Client: The target is an EthD domain-containing protein from Acuticoccus: MITRIGLFDGTIRPGREAAFYAYVWETMLPVWQAFPGLRELDVLTGDSPELGKAYPLVTSFRFDDRAALEAALASPERQTSLEKTRGLLEMFDGRVMHQVLAPLSRP

My starting minibinder is: MIKIEVKPNEIEIRFNPKDLSPADRELLKKLNRFFAEAARKGRLPISFRVTRRKVGNRVAIRIRFSKRFDKELLRALRELLS

Structure prediction before any mutation:
């Protein structure tokens, strides 16, 4: 099982919070749900951070294996996601960081 | 035929992708617009998990929210689907 997280490191522009999250639901979610091989998608926001900082959006995409992840990243759905993300980032001051995670496996 | 089940913090949509009628597709569009509008009004819990399951030729998409829908939103959702 392979996970790819997206971490929105920054702030939503003042007055755009409702529009930002509506865009995620209306525009991003249909595209993300269509990723080939996607098993599970978490769409999360930060809550009660120990250091007083919360990420406005964290995403987690889960796939059966690395080949499934690579197929999704090469897909037309991924290209559409990149295009639609530009509209999301117009409401956001910061960057999106991605990390591929694998389970801590035993030998 | 599309089946939609609603719980206080969850919606599940079951269908055969090859059997979607134009009416089914319109219902899915109405549902998407309903949730998008709720999000614009700050009425929708932000955190959620989408799970996709395939059993034979049927697909089940479950969206589980971090909090319960408020009573008014849940009532409106059930009316939309009735």
């Amino acid at each position: 099982m392979i996970t790819r997280i997206g971490l929105f490191d920054g702030t939503i522009r003042p007055g755009r919070e409702a529009a930002f999250y509506a865009y995620v639901w209306e525009t991003m979610l249909p595209v993300w749900q269509a990723f080939p091989g996607l098993r599970e998608l978490d769409v999360l926001t930060g809550d009660s951070p120990e250091l007083g900082k919360a990420y406005p959006l964290v995403t987690s995409f889960r796939f059966d294996d690395r080949a499934a992840l690579e197929a999704a990243l090469a897909s037309p759905e991924r290209q559409t996601s990149l295009e639609k993300t530009r509209g999301l980032l117009e409401m956001f001051d910061g960057r999106v960081m991605h990390q591929v995670l694998a389970p801590l496996s035993r030998p | 035929m599309i089946k939609i089940e609603v719980k206080p913090n969850e919606i599940e949509i079951r269908f055969n992708p090859k059997d979607l009628s134009p009416a089914d597709r319109e219902l899915l569009k109405k549902l998407n617009r309903f949730f998008a509008e709720a999000a614009r009004k700050g009425r929708l819990p932000i955190s959620f998990r989408v799970t996709r399951r395939k059993v034979g030729n049927r697909v089940a998409i479950r969206i589980r929210f971090s909090k319960r829908f408020d009573k008014e939103l849940l009532r409106a959702l059930r009316e939309l689907l009735s």

Where does it sit?

Consultant: One binder helix lies against the target helix carrying A22, W25, E26 and L29, while a binder strand pairs with the target strand around L41 and V43. Every structure and outcome here is computed, with no experimental backing.

Client: With F35V and F65Q together, is predicted binding stronger or weaker?

Consultant: Weaker. Both binder phenylalanines pack against target W25. V35 still reaches it from the helix, but Q65, on a strand, loses steady contact, and the pose shifts. Less aromatic cover for the tryptophan may be the cost, though the mutations aren't separated.

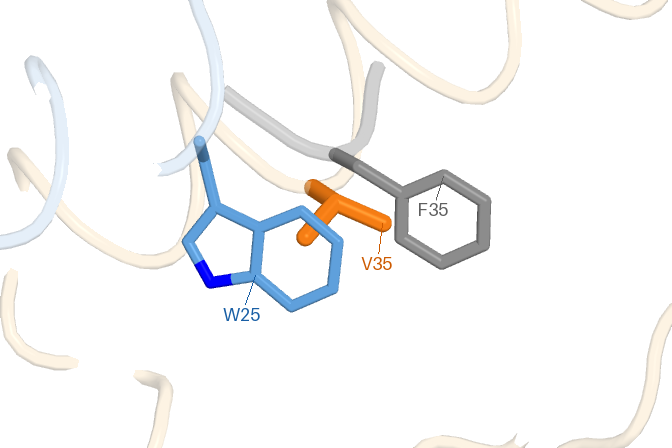
F35V beside target W25, with the old side chain gray, the new one orange and target residues blue. These views use one predicted model apiece and draw its polar contacts as dashes; a bond that most other predictions lack is treated as absent in the text.

Client: A36K with V50F: predicted gain, loss or wash?

Consultant: A wash. Helix residue 36 still touches target E26, without forming a salt bridge. On the pairing strand, F50 adds target L38 to its contacts, but binder A39 and R40 leave target A22. The starting design remains the template.

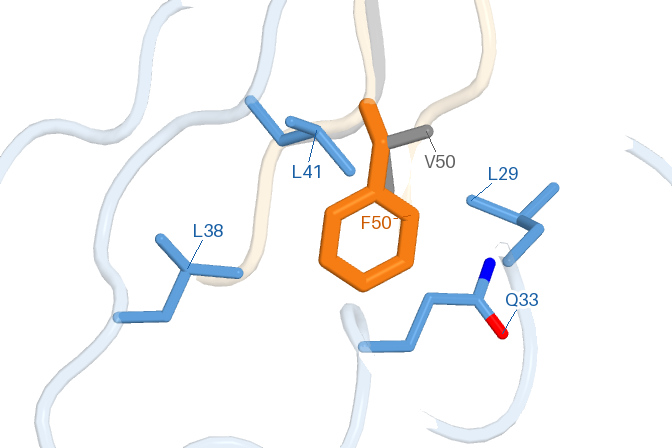
V50F with target L29, Q33, L38 and L41.

Client: How does I63F rank against the template?

Consultant: Level, by prediction. Either hydrophobic side chain packs on target W25 from this strand position, and the ring finds no new partner.

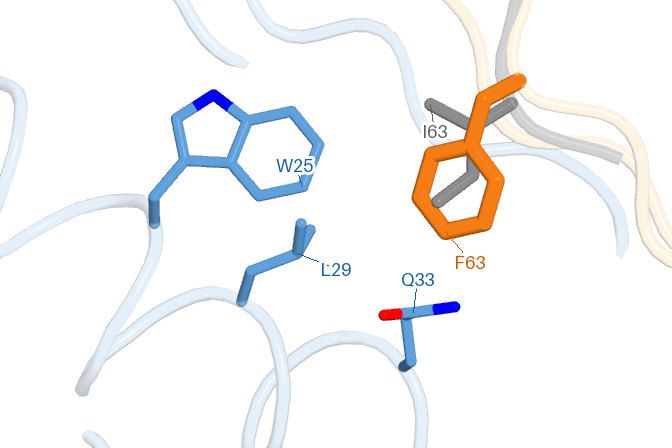
I63F with target W25, L29 and Q33.

Client: Does F65N alone model as stronger or weaker?

Consultant: Neither; about equal. Asparagine gives up the contact with target W25, so that ring looks dispensable. This casts suspicion on F35V in the earlier pair, without proving it responsible.

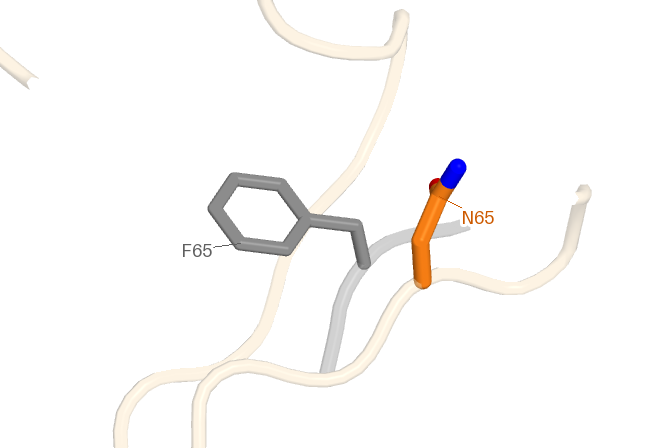
F65N, with the old binder laid onto the new pose.

Client: Is N32F with R52K a gain, loss or wash?

Consultant: A large predicted gain, and both enter the template. Binder N32 only grazes the target, whereas F32 packs against W25, L29 and P30 on the target helix. On the strand, K52 keeps arginine's hydrogen bonds to the backbone of target Q33 and R39. Covering a hydrophobic patch is the likelier explanation, but neither mutation is tested alone.

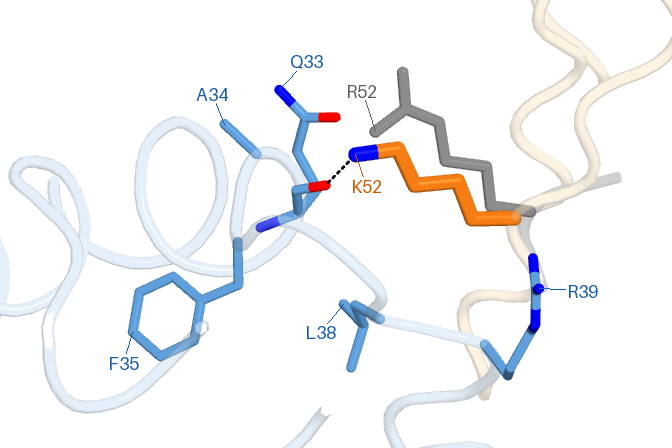
R52K with target Q33, L38 and R39.

Client: Where does I46F rank?

Consultant: Above the template in the predictions, so it carries forward. In a binder loop, I46 touches target Y21 and T45, yet F46 has no steady contact. The pose shifts: binder F48 now packs on target Y21 and pairs its backbone with T45 instead of V43. The benefit may come from this new strand alignment.

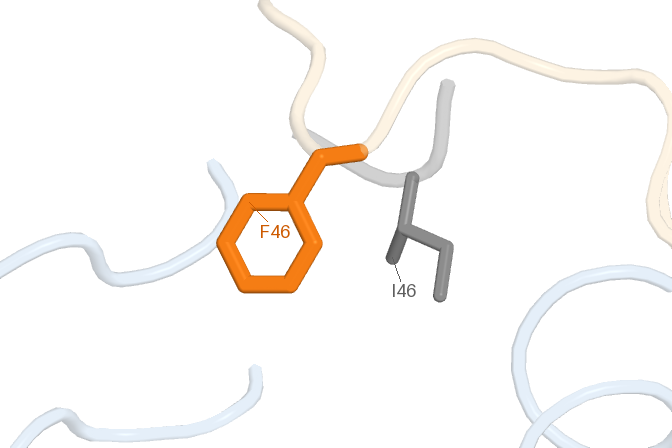
I46F, with the old binder laid onto the new pose.

Client: Stronger or weaker with F35L?

Consultant: Much weaker, the model says. Leucine still touches target W25, but binder F48 loses target Y21 and its backbone pairing with T45. The phenylalanine at 35 may support the arrangement around it.

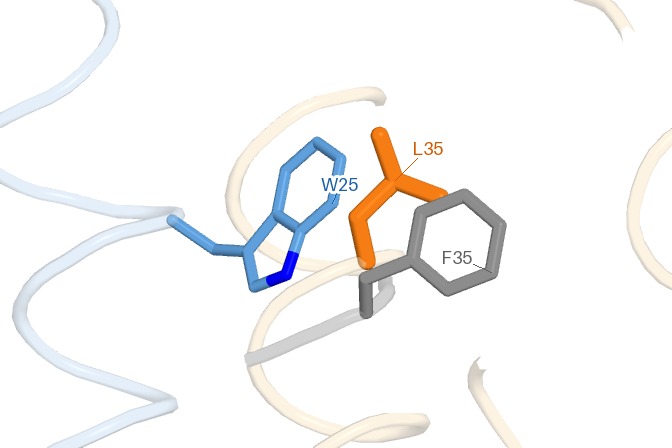
F35L beside target W25.

Client: Gain, loss or wash for F35I with F48Y?

Consultant: A large computed loss. I35 stays on target W25. Y48 hydrogen-bonds to that tryptophan but loses target Y21 and the backbone pairing with T45. This design can't apportion the blame.

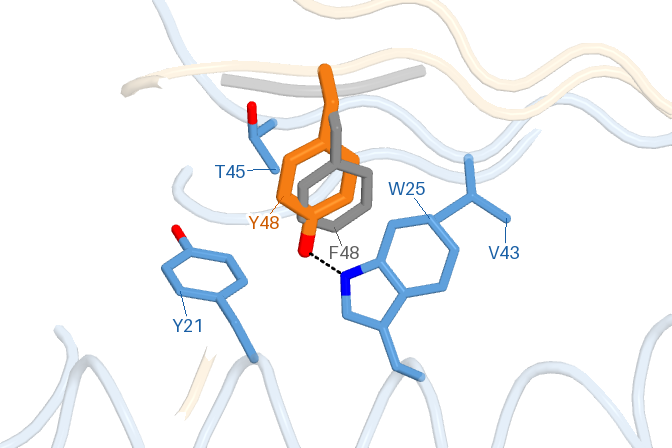
F48Y with target Y21, W25, V43 and T45.

Client: How should I rank F48L?

Consultant: Far below the template in predicted binding. Leucine keeps target W25 but drops Y21 and T45, and its backbone pairs with V43 as the pose shifts. A flat ring seems better able to span the two target aromatics.

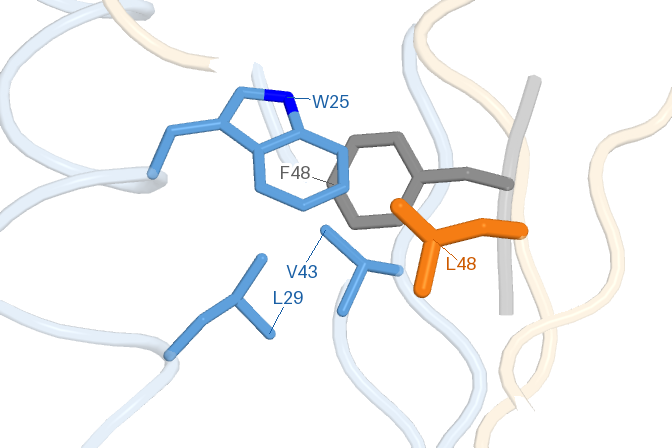
F48L with target W25, L29 and V43, the old binder laid onto the new pose.

Client: Is R40I expected to bind more strongly or more weakly?

Consultant: More weakly. Binder R40 reaches from the helix to form a salt bridge with target E26. Isoleucine touches target A18 and A22 but cannot pair with a charge, and the pose shifts. Binder R33 picks up E26, apparently without making up the difference.

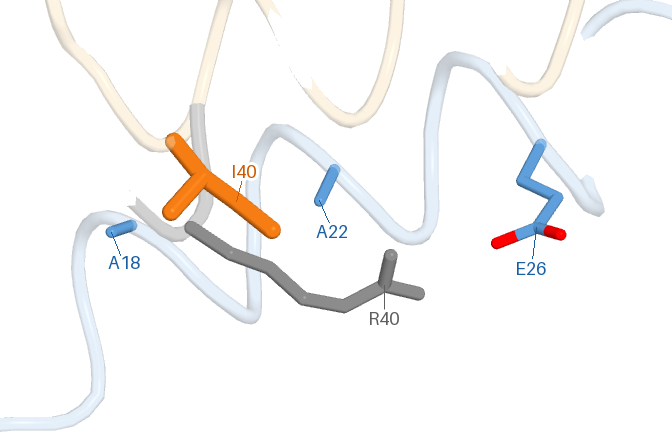
R40I with target A18, A22 and E26.

Client: A36V plus V50P: gain, loss or wash?

Consultant: A heavy predicted loss, with no reliable pose to inspect. In the template, A36 sits against target A22 and E26, and V50 pairs with the backbone of target V43. Proline lacks the amide hydrogen that strand pairing uses, and valine might crowd the helices; either could matter.

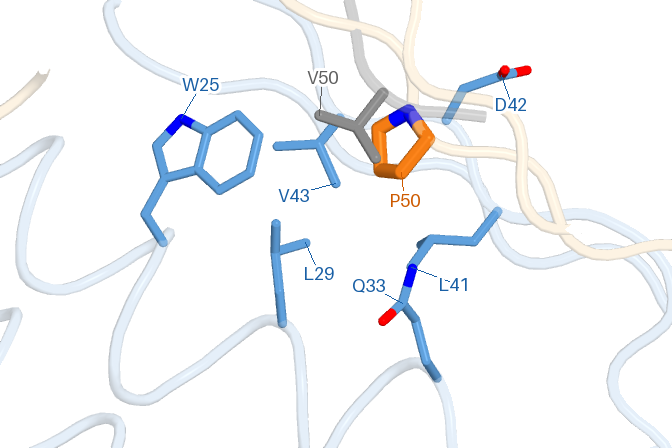
V50P with target W25, L29, L41 and V43.

Client: Where does F48Y rank by itself?

Consultant: Far below the template, as modelled. Tyrosine keeps the backbone pairing with target T45 and adds a hydrogen bond to W25, yet loses packing on Y21. The hydroxyl probably suits this hydrophobic spot poorly, despite finding a partner.

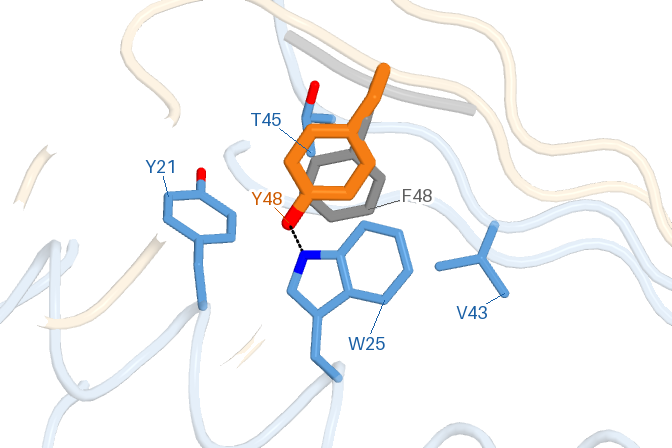
F48Y with target Y21, W25, V43 and T45.

Client: Stronger or weaker for F35W with V50M?

Consultant: Predicted to be much weaker. W35 still touches target W25, while M50 keeps target L29 but trades W25 for Q33. Binder F48 loses target Y21 and its T45 pairing. Extra bulk at either position may upset the fit.

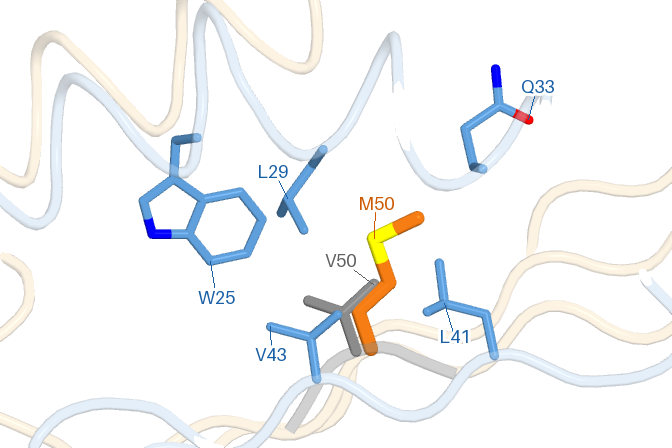
V50M with target W25, L29, Q33 and V43.

Client: Is R53L a gain, loss or wash?

Consultant: A computed wash, so R53 stays. Leucine on this strand still packs on target E40 but loses the salt bridge, while binder T51 gains a hydrogen bond to target D42. That charge pair appears replaceable.

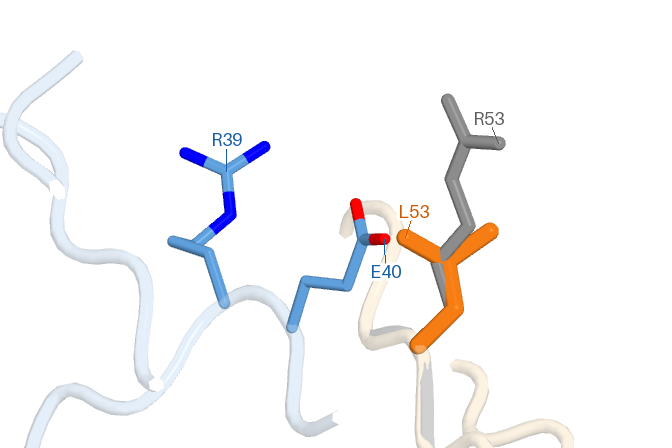
R53L with target R39 and E40.

Client: How does F35R compare with the template?

Consultant: Far below it in the predictions. Arginine still reaches target W25, but the pose shifts and binder F32 comes off target W25 and L29. A flexible, charged side chain seems a poor substitute within this aromatic cluster.

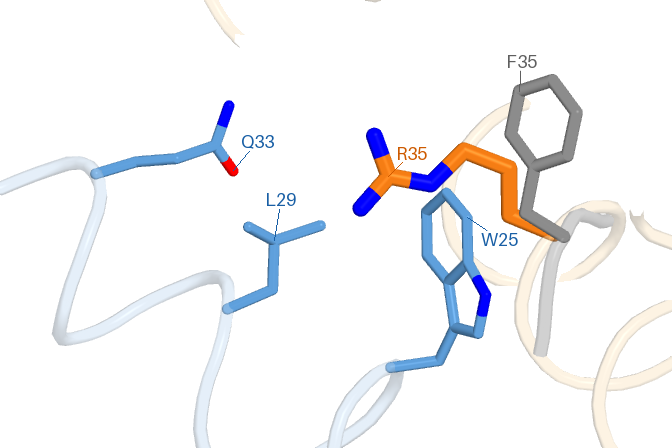
F35R with target W25, L29 and Q33, the old binder laid onto the new pose.

Client: Does F46K come out stronger or weaker?

Consultant: Stronger by prediction, and it joins the template. F46 has no steady target contact and K46 only brushes target T45, so contacts don't explain the gain. Lysine may simply suit an exposed loop.

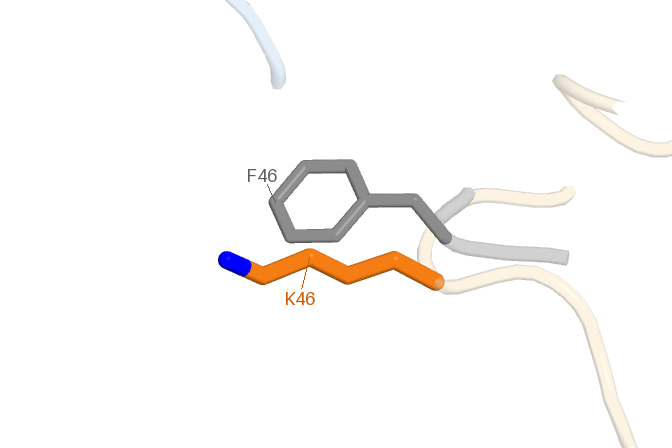
F46K on the binder.

Client: And A39H: gain, loss or wash?

Consultant: A predicted loss. On the binder helix, A39 sits against target A22. Histidine instead touches target A18, Y21 and W25. It may be too bulky where the helices meet; more contacts need not mean a better fit.

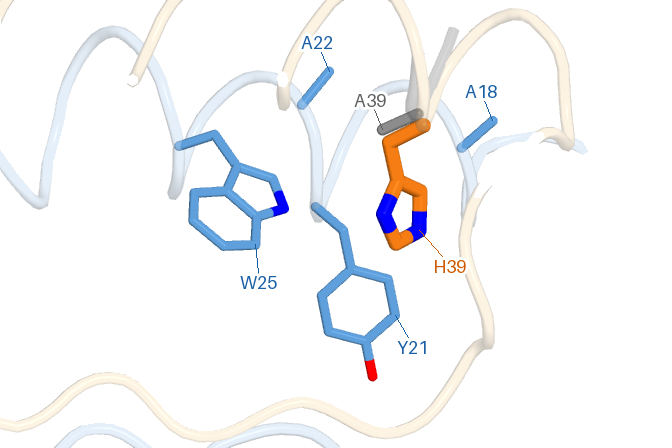
A39H with target A18, Y21, A22 and W25.

Client: Which design is best overall?

Consultant: The one carrying N32F, I46K and R52K. It has a confident modelled interface and ranks far above the start in predicted binding: MIKIEVKPNEIEIRFNPKDLSPADRELLKKLFRFFAEAARKGRLPKSFRVTKRKVGNRVAIRIRFSKRFDKELLRALRELLS

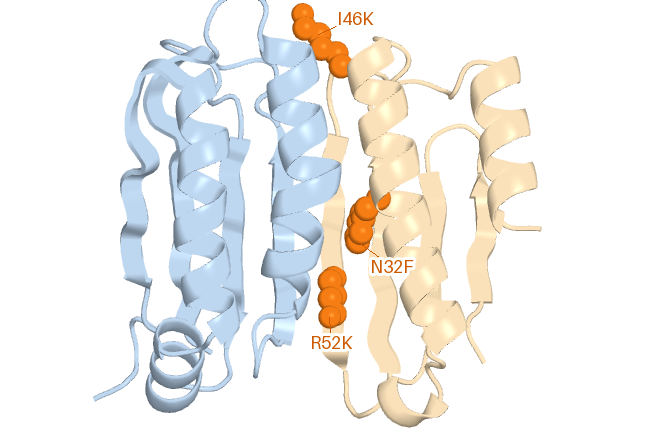
The final complex, target pale blue and binder pale orange, with side chains that differ from the start as orange spheres.

Client: So what does this target want from a binder?

Consultant: The predictions favor hydrophobic cover around target W25, Y21 and L29. That means phenylalanine at binder 35 and 48, and probably at 32, though that one arrives with K52. They also favor a strand that pairs with the target's backbone from R39 to T45, with V50 packing on target W25 and L29.

On the binder helix, they favor a small alanine at 39 against target A22 and arginine at 40 for target E26. Lysine does best of the residues tried at loop position 46, while 53, 63 and 65 each tolerate the single mutation tested.

Avoid leucine or arginine at 35, leucine or tyrosine at 48, histidine at 39 and isoleucine at 40. Proline in the pairing strand is suspect too, although it is only tested alongside another mutation.